# Designing a minibinder for H-NS/stpA-binding protein 2

The target is H-NS/stpA-binding protein 2 from the bacterium Shimwellia, or possibly one domain of it. The site is mostly helical and mixes hydrophobic side chains with charged ones.

Target sequence: MLMTVLDYILKFRKINNLESLEKLFDHLNYSLTDSAEIINMYRAADHRRAELVSGGKLFDPGQVPKTIWRFVQ

The starting design is an 82-residue minibinder: NEEEEEEDDEEIFMKRKLKIIKKMIEEAKKEKKGGGSSARRKKKLNKLEVILEYYYNIFGPKYDYLSYVLEQLLKDVKELLQ

Co-folded model of the target and the binder:
């Protein structure tokens, strides 16, 4: 029923560049109304941003190296 | 031998994100004064309130500076939503 952080990560993983990621993020941000889904989507977007700044390396949820976060906008 | 503590990478990330959110809130303040569309403005502010409350619960206990900033941003958002 409610999409999880992992569900949104997998959705964002279909996108391989930051520009397209931000377009999908803006669309979801406009359309979502459920607070838990908004939070899950925001967390997943940050996760995917971290993957893309790491050259596209894939990380499991919660496993983004701490040092990567300083490079994420 | 700890003369200076370098900022935590997580705290640096959140500071950067909150600067962006602050700009969005400041733009919303200008829109309210200018009499622009309130429905779209409030929709954006509602989502900012949701995510700011989440960040406050997660990062507020860990970082005193972020706790202060998040409280101020939440106050601004709630005021604009009235």
């Amino acid at each position: 029923m409610l999409m999880t952080v992992l569900d949104y990560i997998l959705k964002f993983r279909k996108i391989n560049n930051l520009e397209s990621l931000e377009k999908l993020f803006d669309h979801l941000n406009y359309s979502l109304t459920d607070s838990a889904e908004i939070i899950n989507m925001y967390r997943a977007a940050d996760h995917r941003r971290a993957e893309l700044v790491s050259g596209g390396k894939l990380f499991d949820p919660g496993q983004v190296p701490k040092t990567i976060w300083r490079f994420v906008q | 031998n700890e003369e200076e503590e370098e900022e935590d990478d997580e705290e640096i990330f959140m500071k950067r994100k909150l600067k962006i959110i602050k700009k969005m809130i400041e733009e919303a303040k200008k829109e309210k004064k200018g009499g622009g569309s309130s429905a779209r403005r409030k929709k954006k502010l509602n989502k900012l309130e949701v995510i700011l409350e989440y960040y406050y619960n997660i990062f507020g206990p860990k970082y005193d500076y972020l706790s202060y900033v998040l409280e101020q941003l939440l106050k601004d958002v709630k005021e604009l939503l009235q």

All structures and changes in binding described here come from computation, and none has been checked by experiment. Each mutant is built on, and compared with, the best design so far, called the reference. Mutations are always in the binder.

## The middle of the site

Binder Ile51, in helix 2, rests against target Ile39 and Tyr42. Does I51V help or hurt binding?

Result: It is predicted to hurt badly. Valine still touches target Tyr42 but loses Ile39, suggesting that the shorter side chain fills this hydrophobic patch less well.

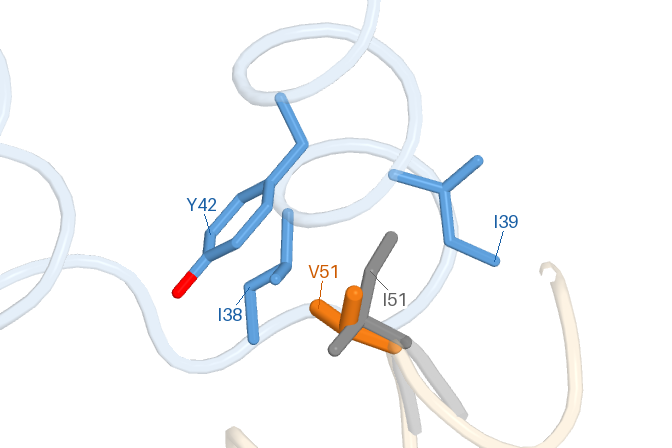
I51V beside target Ile38, Ile39 and Tyr42, with the old side chain in gray, the new one in orange and target residues in blue. Only one of the repeated predictions is pictured each time, with dashes for its possible hydrogen bonds; a bond that most other predictions lack is treated as absent in the text.

Binder Lys17, in helix 1, forms a salt bridge with target Asp46, close to the like charge of target Arg49. What should we expect from K17G?

Result: Probably much weaker binding. Glycine makes no lasting contact, the binder shifts, and its Asp9 loses a salt bridge to target Arg70. New contacts appear elsewhere, but they seem not to make up for the missing charge pairs. Glycine may also loosen the helix.

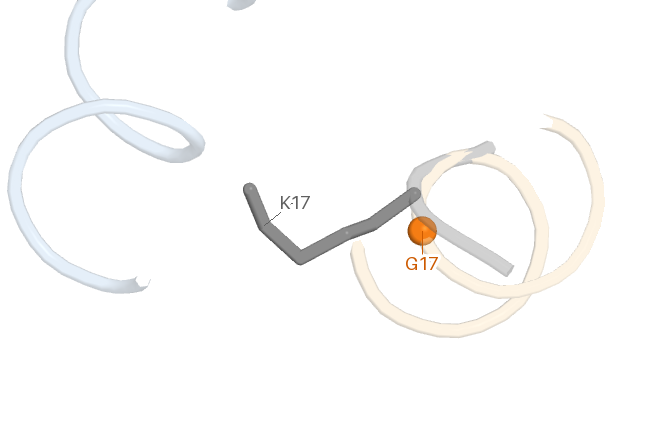
K17G, with the old binder overlaid on the new pose.

## The two flanks

On one flank, binder Asp9 lies against target Lys66, Thr67 and Arg70, pairing with the arginine's charge. Binder Glu10 grazes target Lys66, and binder Arg16 hydrogen-bonds to the target backbone at Arg70 and Val72. Would combining D9L, E10R and R16H give a better binder?

Result: No, a far worse one is predicted. The mutant cannot be placed reliably on the target. Removing acids and adding an arginine beside a basic patch is a plausible cause, though the three effects cannot be separated.

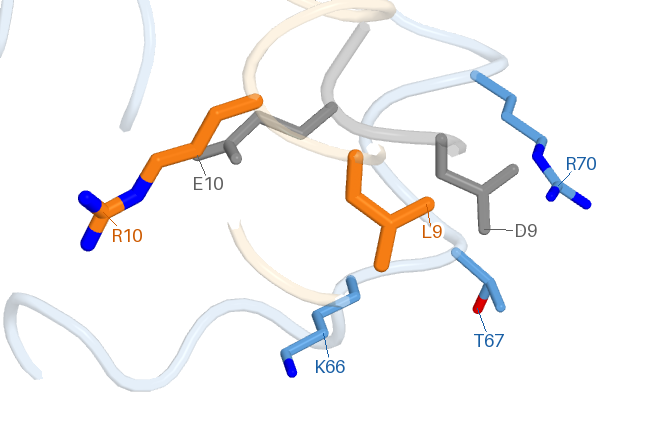
D9L and E10R near target Lys66, Thr67 and Arg70.

On the other flank, binder Lys47 touches target Asn29 and Ile38 and hydrogen-bonds to the backbone of target Leu32. Binder Tyr55 only brushes target Tyr42 and Asp46, as binder Glu10 does target Lys66. Do E10Q, K47E and Y55F together help or hurt?

Result: They hurt greatly in the prediction, and no dependable binding arrangement emerges. K47E is a suspect because glutamate cannot donate a hydrogen bond to a backbone carbonyl, but it is not tested alone.

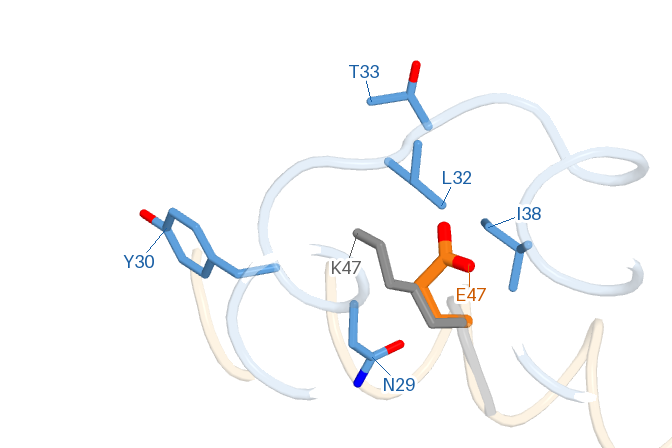
K47E overlaid on the earlier pose, with target Asn29, Tyr30, Leu32, Thr33 and Ile38.

## Along binder helix 2

Binder Tyr54 sits against target Ile39 and Arg43 and hydrogen-bonds to that arginine. What, if anything, does Y54F do to binding?

Result: It probably weakens it. The ring keeps both neighbors but the hydrogen bond disappears, which suggests that the hydroxyl makes its own contribution.

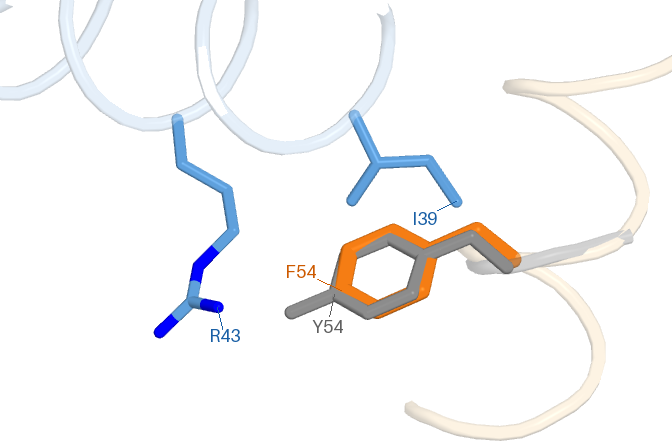
Y54F with target Ile39 and Arg43.

Binder Lys47 reaches past target Asn29 and Ile38 to the backbone of target Leu32. Would ordering K47F get us a better binder?

Result: No, the prediction is a much worse one, with no well-defined pose. Phenylalanine is bulky and has neither a charge nor a side-chain hydrogen-bond donor, so it probably cannot stand in for lysine's amino group.

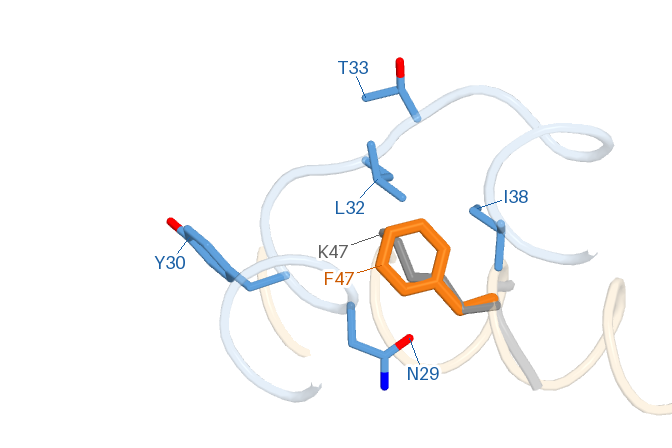
K47F with target Asn29, Tyr30, Leu32, Thr33 and Ile38.

## The target's basic patch

Binder Asp9 contacts target Lys66 and Thr67 and makes a salt bridge with target Arg70. Does D9S help or hurt?

Result: It is predicted to help, and this mutant becomes the reference. Serine nestles against target Thr67, Trp69 and Arg70. Binder Glu10 now rests on target Lys66, while binder Ile51 loses touch with target Ile39. The salt bridge appears dispensable, perhaps because a smaller polar residue lets helix 1 sit more comfortably.

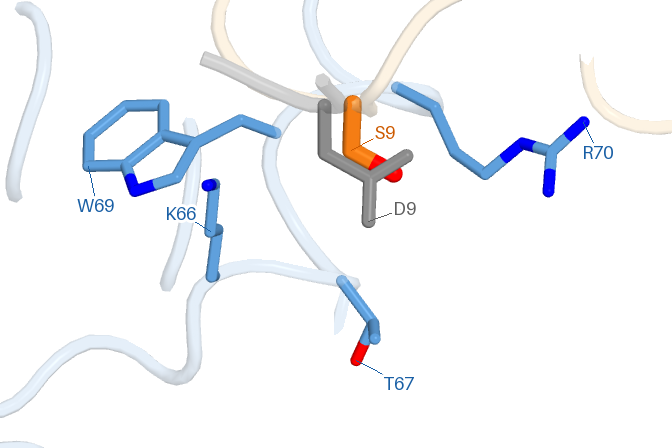
D9S among target Lys66, Thr67, Trp69 and Arg70.

## Around target Tyr30

In this reference, binder Lys43 hydrogen-bonds to the backbone of target Tyr30. Binder Lys47 bonds to the target backbone at Asn29, Tyr30 and Leu32 and touches target Ile38, while binder Ile51 meets target Tyr42. What should K43R, K47R and I51N do together?

Result: Probably weaken binding sharply. Both arginines still touch the target, but neither bonds to its Tyr30 backbone. Binder Asn51 stays on target Tyr42, putting a polar amide on a hydrophobic surface. Despite some gains elsewhere, binder Asp8 loses its salt bridge to target Lys66, and binder Tyr54 its hydrogen bond. Any of these could contribute.

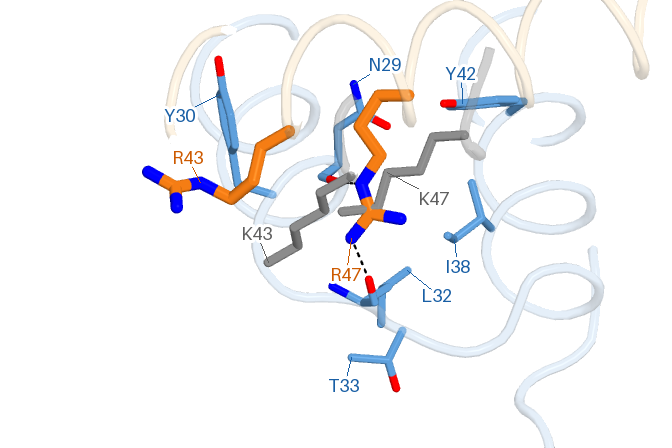
K47R and K43R with target Asn29, Tyr30, Leu32, Thr33, Ile38 and Tyr42.

Those same lysines hold the backbone around target Tyr30, and binder Ser9 touches target Thr67, Trp69 and Arg70. Would S9L, K43E and K47R make a better binder?

Result: No, a far worse one is expected. Its position on the target is too uncertain to read contacts from. Leucine may crowd a spot that suits serine, and replacing the lysines may disrupt the backbone bonds, but no single mutation can be blamed.

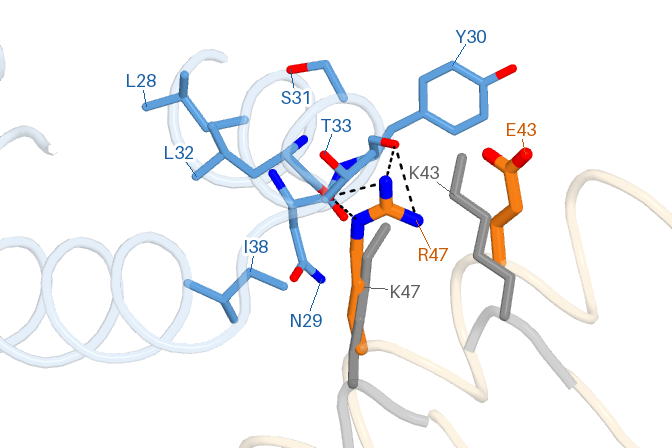
K47R and K43E with target Leu28 through Thr33, and Ile38.

## Charged side chains across the site

Binder Tyr54 covers target Ile39 and hydrogen-bonds to target Arg43. Does Y54E help or hurt?

Result: It hurts predicted binding severely, leaving no convincing pose. Glutamate could in principle pair with the arginine, but it lacks the ring. Since Y54F costs less, aromatic packing probably matters in addition to the hydroxyl.

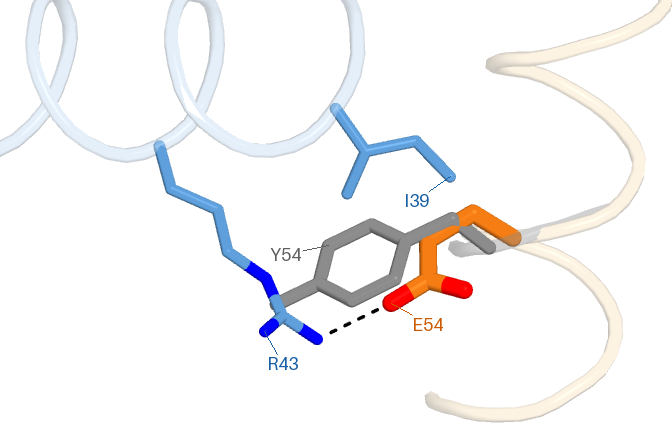
Y54E with target Ile39 and Arg43.

Binder Glu10 leans on target Lys66. What would you expect from E10D?

Result: Probably a large loss of binding. Aspartate keeps the charge but has no stable target contact, although binder Ser9 picks up target Lys66 and binder Arg40 and Lys43 settle against target Tyr30. The shorter reach is a likely factor.

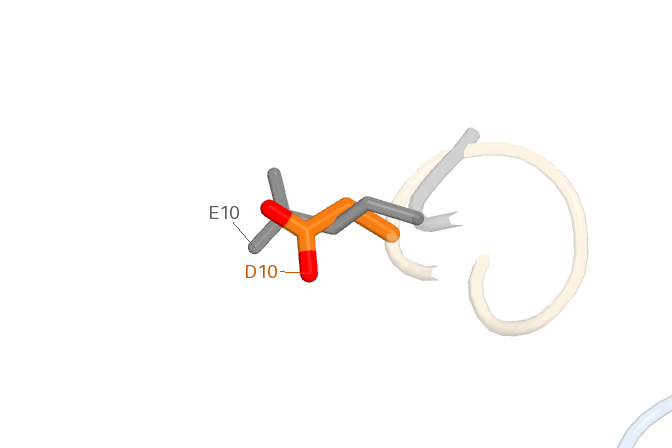
E10D, with the old binder overlaid on the new pose.

Binder Lys17 pairs with target Asp46 near target Arg49. Would K17R give a better binder?

Result: Yes, a better one is predicted, and it becomes the reference. Arginine keeps both the salt bridge and the like-charged neighbor, and binder Glu6 gains a salt bridge to target Arg70. The broad guanidinium group may engage the aspartate better, though the local contacts do not show why it wins.

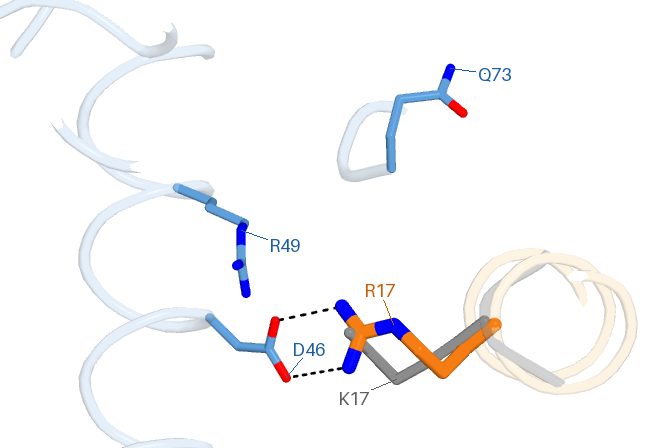
K17R with target Asp46, Arg49 and Gln73.

Binder Arg17 now pairs with target Asp46, binder Lys43 bonds to target Tyr30's backbone, and binder Tyr54 meets target Ile39 and Arg43. Do R17I, K43F and Y54W help or hurt?

Result: They are computed to hurt a great deal. In a shifted pose, the isoleucine touches target Ile39, Tyr42 and Arg43, the phenylalanine target Tyr30, and the tryptophan target Ser35, Ala36 and Ile39. Binder Arg16 takes over the bridge to target Asp46. Taken together, the new hydrophobic contacts seem a poor trade for the original polar bonds.

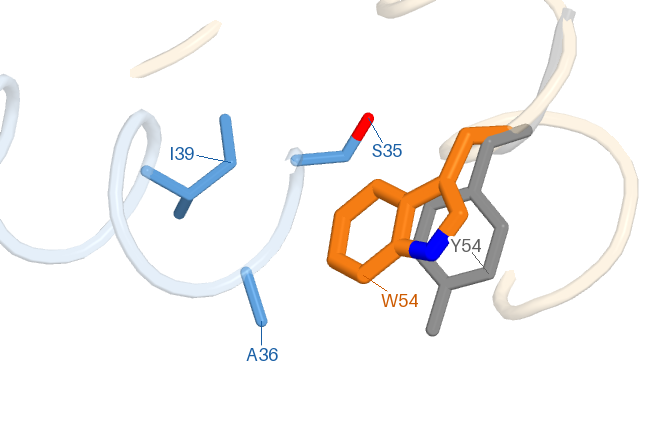
Y54W with target Ser35, Ala36 and Ile39, the old binder overlaid on the new pose.

## In and around the interface

Binder Ala28, in helix 1, has no regular partner on the target. What, if anything, should A28L do?

Result: Probably nothing, so the reference stays. Leucine finds no partner either. Binder Glu6 loses its bridge to target Arg70, which suggests that this pair matters little.

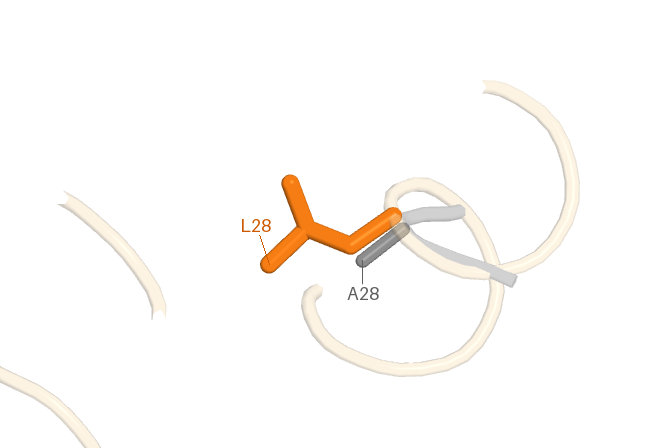
A28L in binder helix 1.

Binder Arg40 rests on target Tyr30, while binder Ile20 and Phe59 make no persistent target contact. Would I20K, R40D and F59Y give a better binder?

Result: Yes, the prediction improves, and all three enter the reference. Binder Lys20 hydrogen-bonds to the backbone of target Gln73, whereas binder Asp40 and Tyr59 have no steady partner. The new bond is an appealing explanation, but no mutant isolates it.

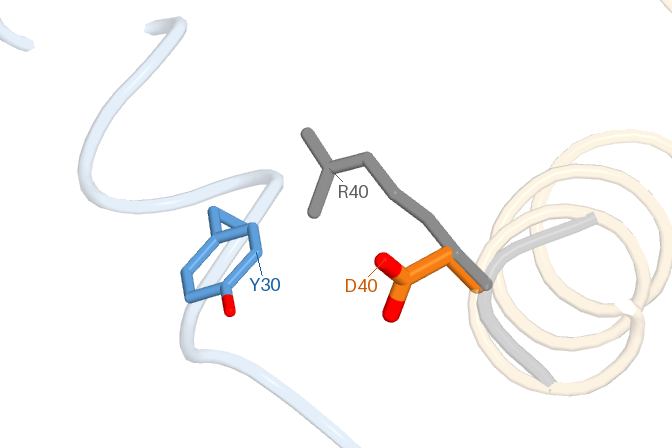
R40D beside target Tyr30.

Binder Tyr65, in helix 3, does not consistently touch the target. Does Y65E help or hurt?

Result: Neither, by the prediction, and it is not kept. Glutamate also stays out of the interface, presumably why the added charge matters so little.

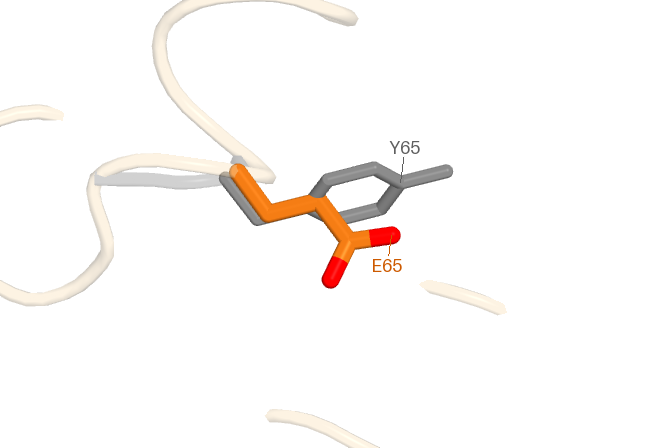
Y65E in binder helix 3.

Binder Tyr56 belongs to helix 2 but has no lasting target contact. What should Y56K do to binding?

Result: Probably nothing, and the reference is unchanged. Lysine does not engage the target either, so even a helix that contacts the target seems to have tolerant positions.

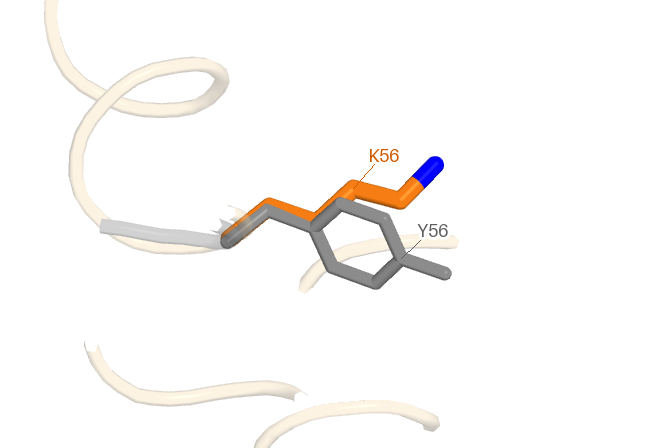
Y56K in binder helix 2.

Binder Leu70, in helix 3, also lacks a target partner. Would L70I give a better binder?

Result: No, a roughly equivalent one is predicted, so leucine stays. Isoleucine adds no contact, as might be expected of a conservative swap outside the interface.

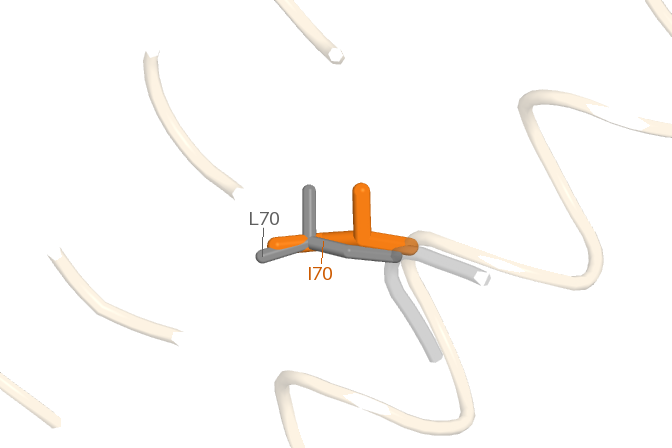
L70I in binder helix 3.

Binder Ile12 lies on target Arg70, binder Arg17 pairs with target Asp46, and binder Val50 touches target Ser35 and Ile39. Do I12D, R17L and V50I help or hurt?

Result: They hurt modelled binding heavily, and the binder adopts a different pose. The aspartate has no stable partner, the leucine meets target Tyr42, and the isoleucine keeps only target Ser35. Losing the salt bridge at binder position 17 fits the earlier results there, although the other mutations may share responsibility.

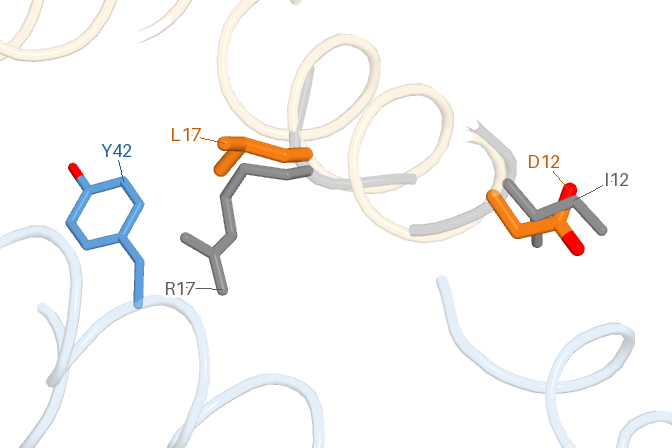
R17L and I12D with target Tyr42, the old binder overlaid on the new pose.

## The whole interface

The best design carries D9S, K17R, I20K, R40D and F59Y. It is predicted to bind far better than the starting design, with a confidently modelled interface.

Final sequence: NEEEEEEDSEEIFMKRRLKKIKKMIEEAKKEKKGGGSSADRKKKLNKLEVILEYYYNIYGPKYDYLSYVLEQLLKDVKELLQ

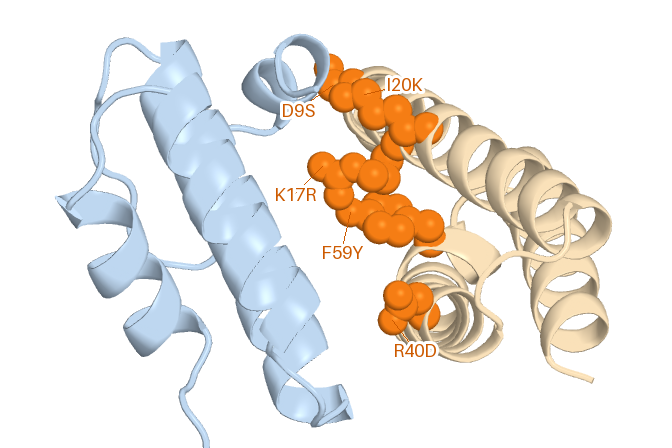
The final complex, with the target in pale blue, the binder in pale orange and side chains that differ from the start as orange spheres.

On binder helix 1, the predictions favor a small polar serine at position 9, which in the final model touches target Thr67 and hydrogen-bonds to target Arg70. They prefer glutamate over aspartate at 10 to reach target Lys66, and a positive residue at 17, preferably arginine, to pair with target Asp46. Binder Lys20 reaches the backbone of target Gln73, though its benefit is seen only in combination. Binder Phe13, never mutated, covers target Asp46, Trp69 and Val72. Binder Ile12 and Arg16, never changed alone, add packing and backbone bonds around target Arg70.

On binder helix 2, they favor lysine at 47 to bond with the target backbone at Asn29, Tyr30 and Leu32. Hydrophobic valine at 50 and isoleucine at 51 cover target Ser35, Ile39 and Tyr42, and tyrosine at 54 offers target Arg43 both a ring and a hydroxyl.

The predictions argue against shortening binder Glu10 or Ile51, putting glycine at 17 or phenylalanine at 47, and stripping the hydroxyl or ring from position 54. They also disfavor the combinations that trade several polar contacts for hydrophobic bulk.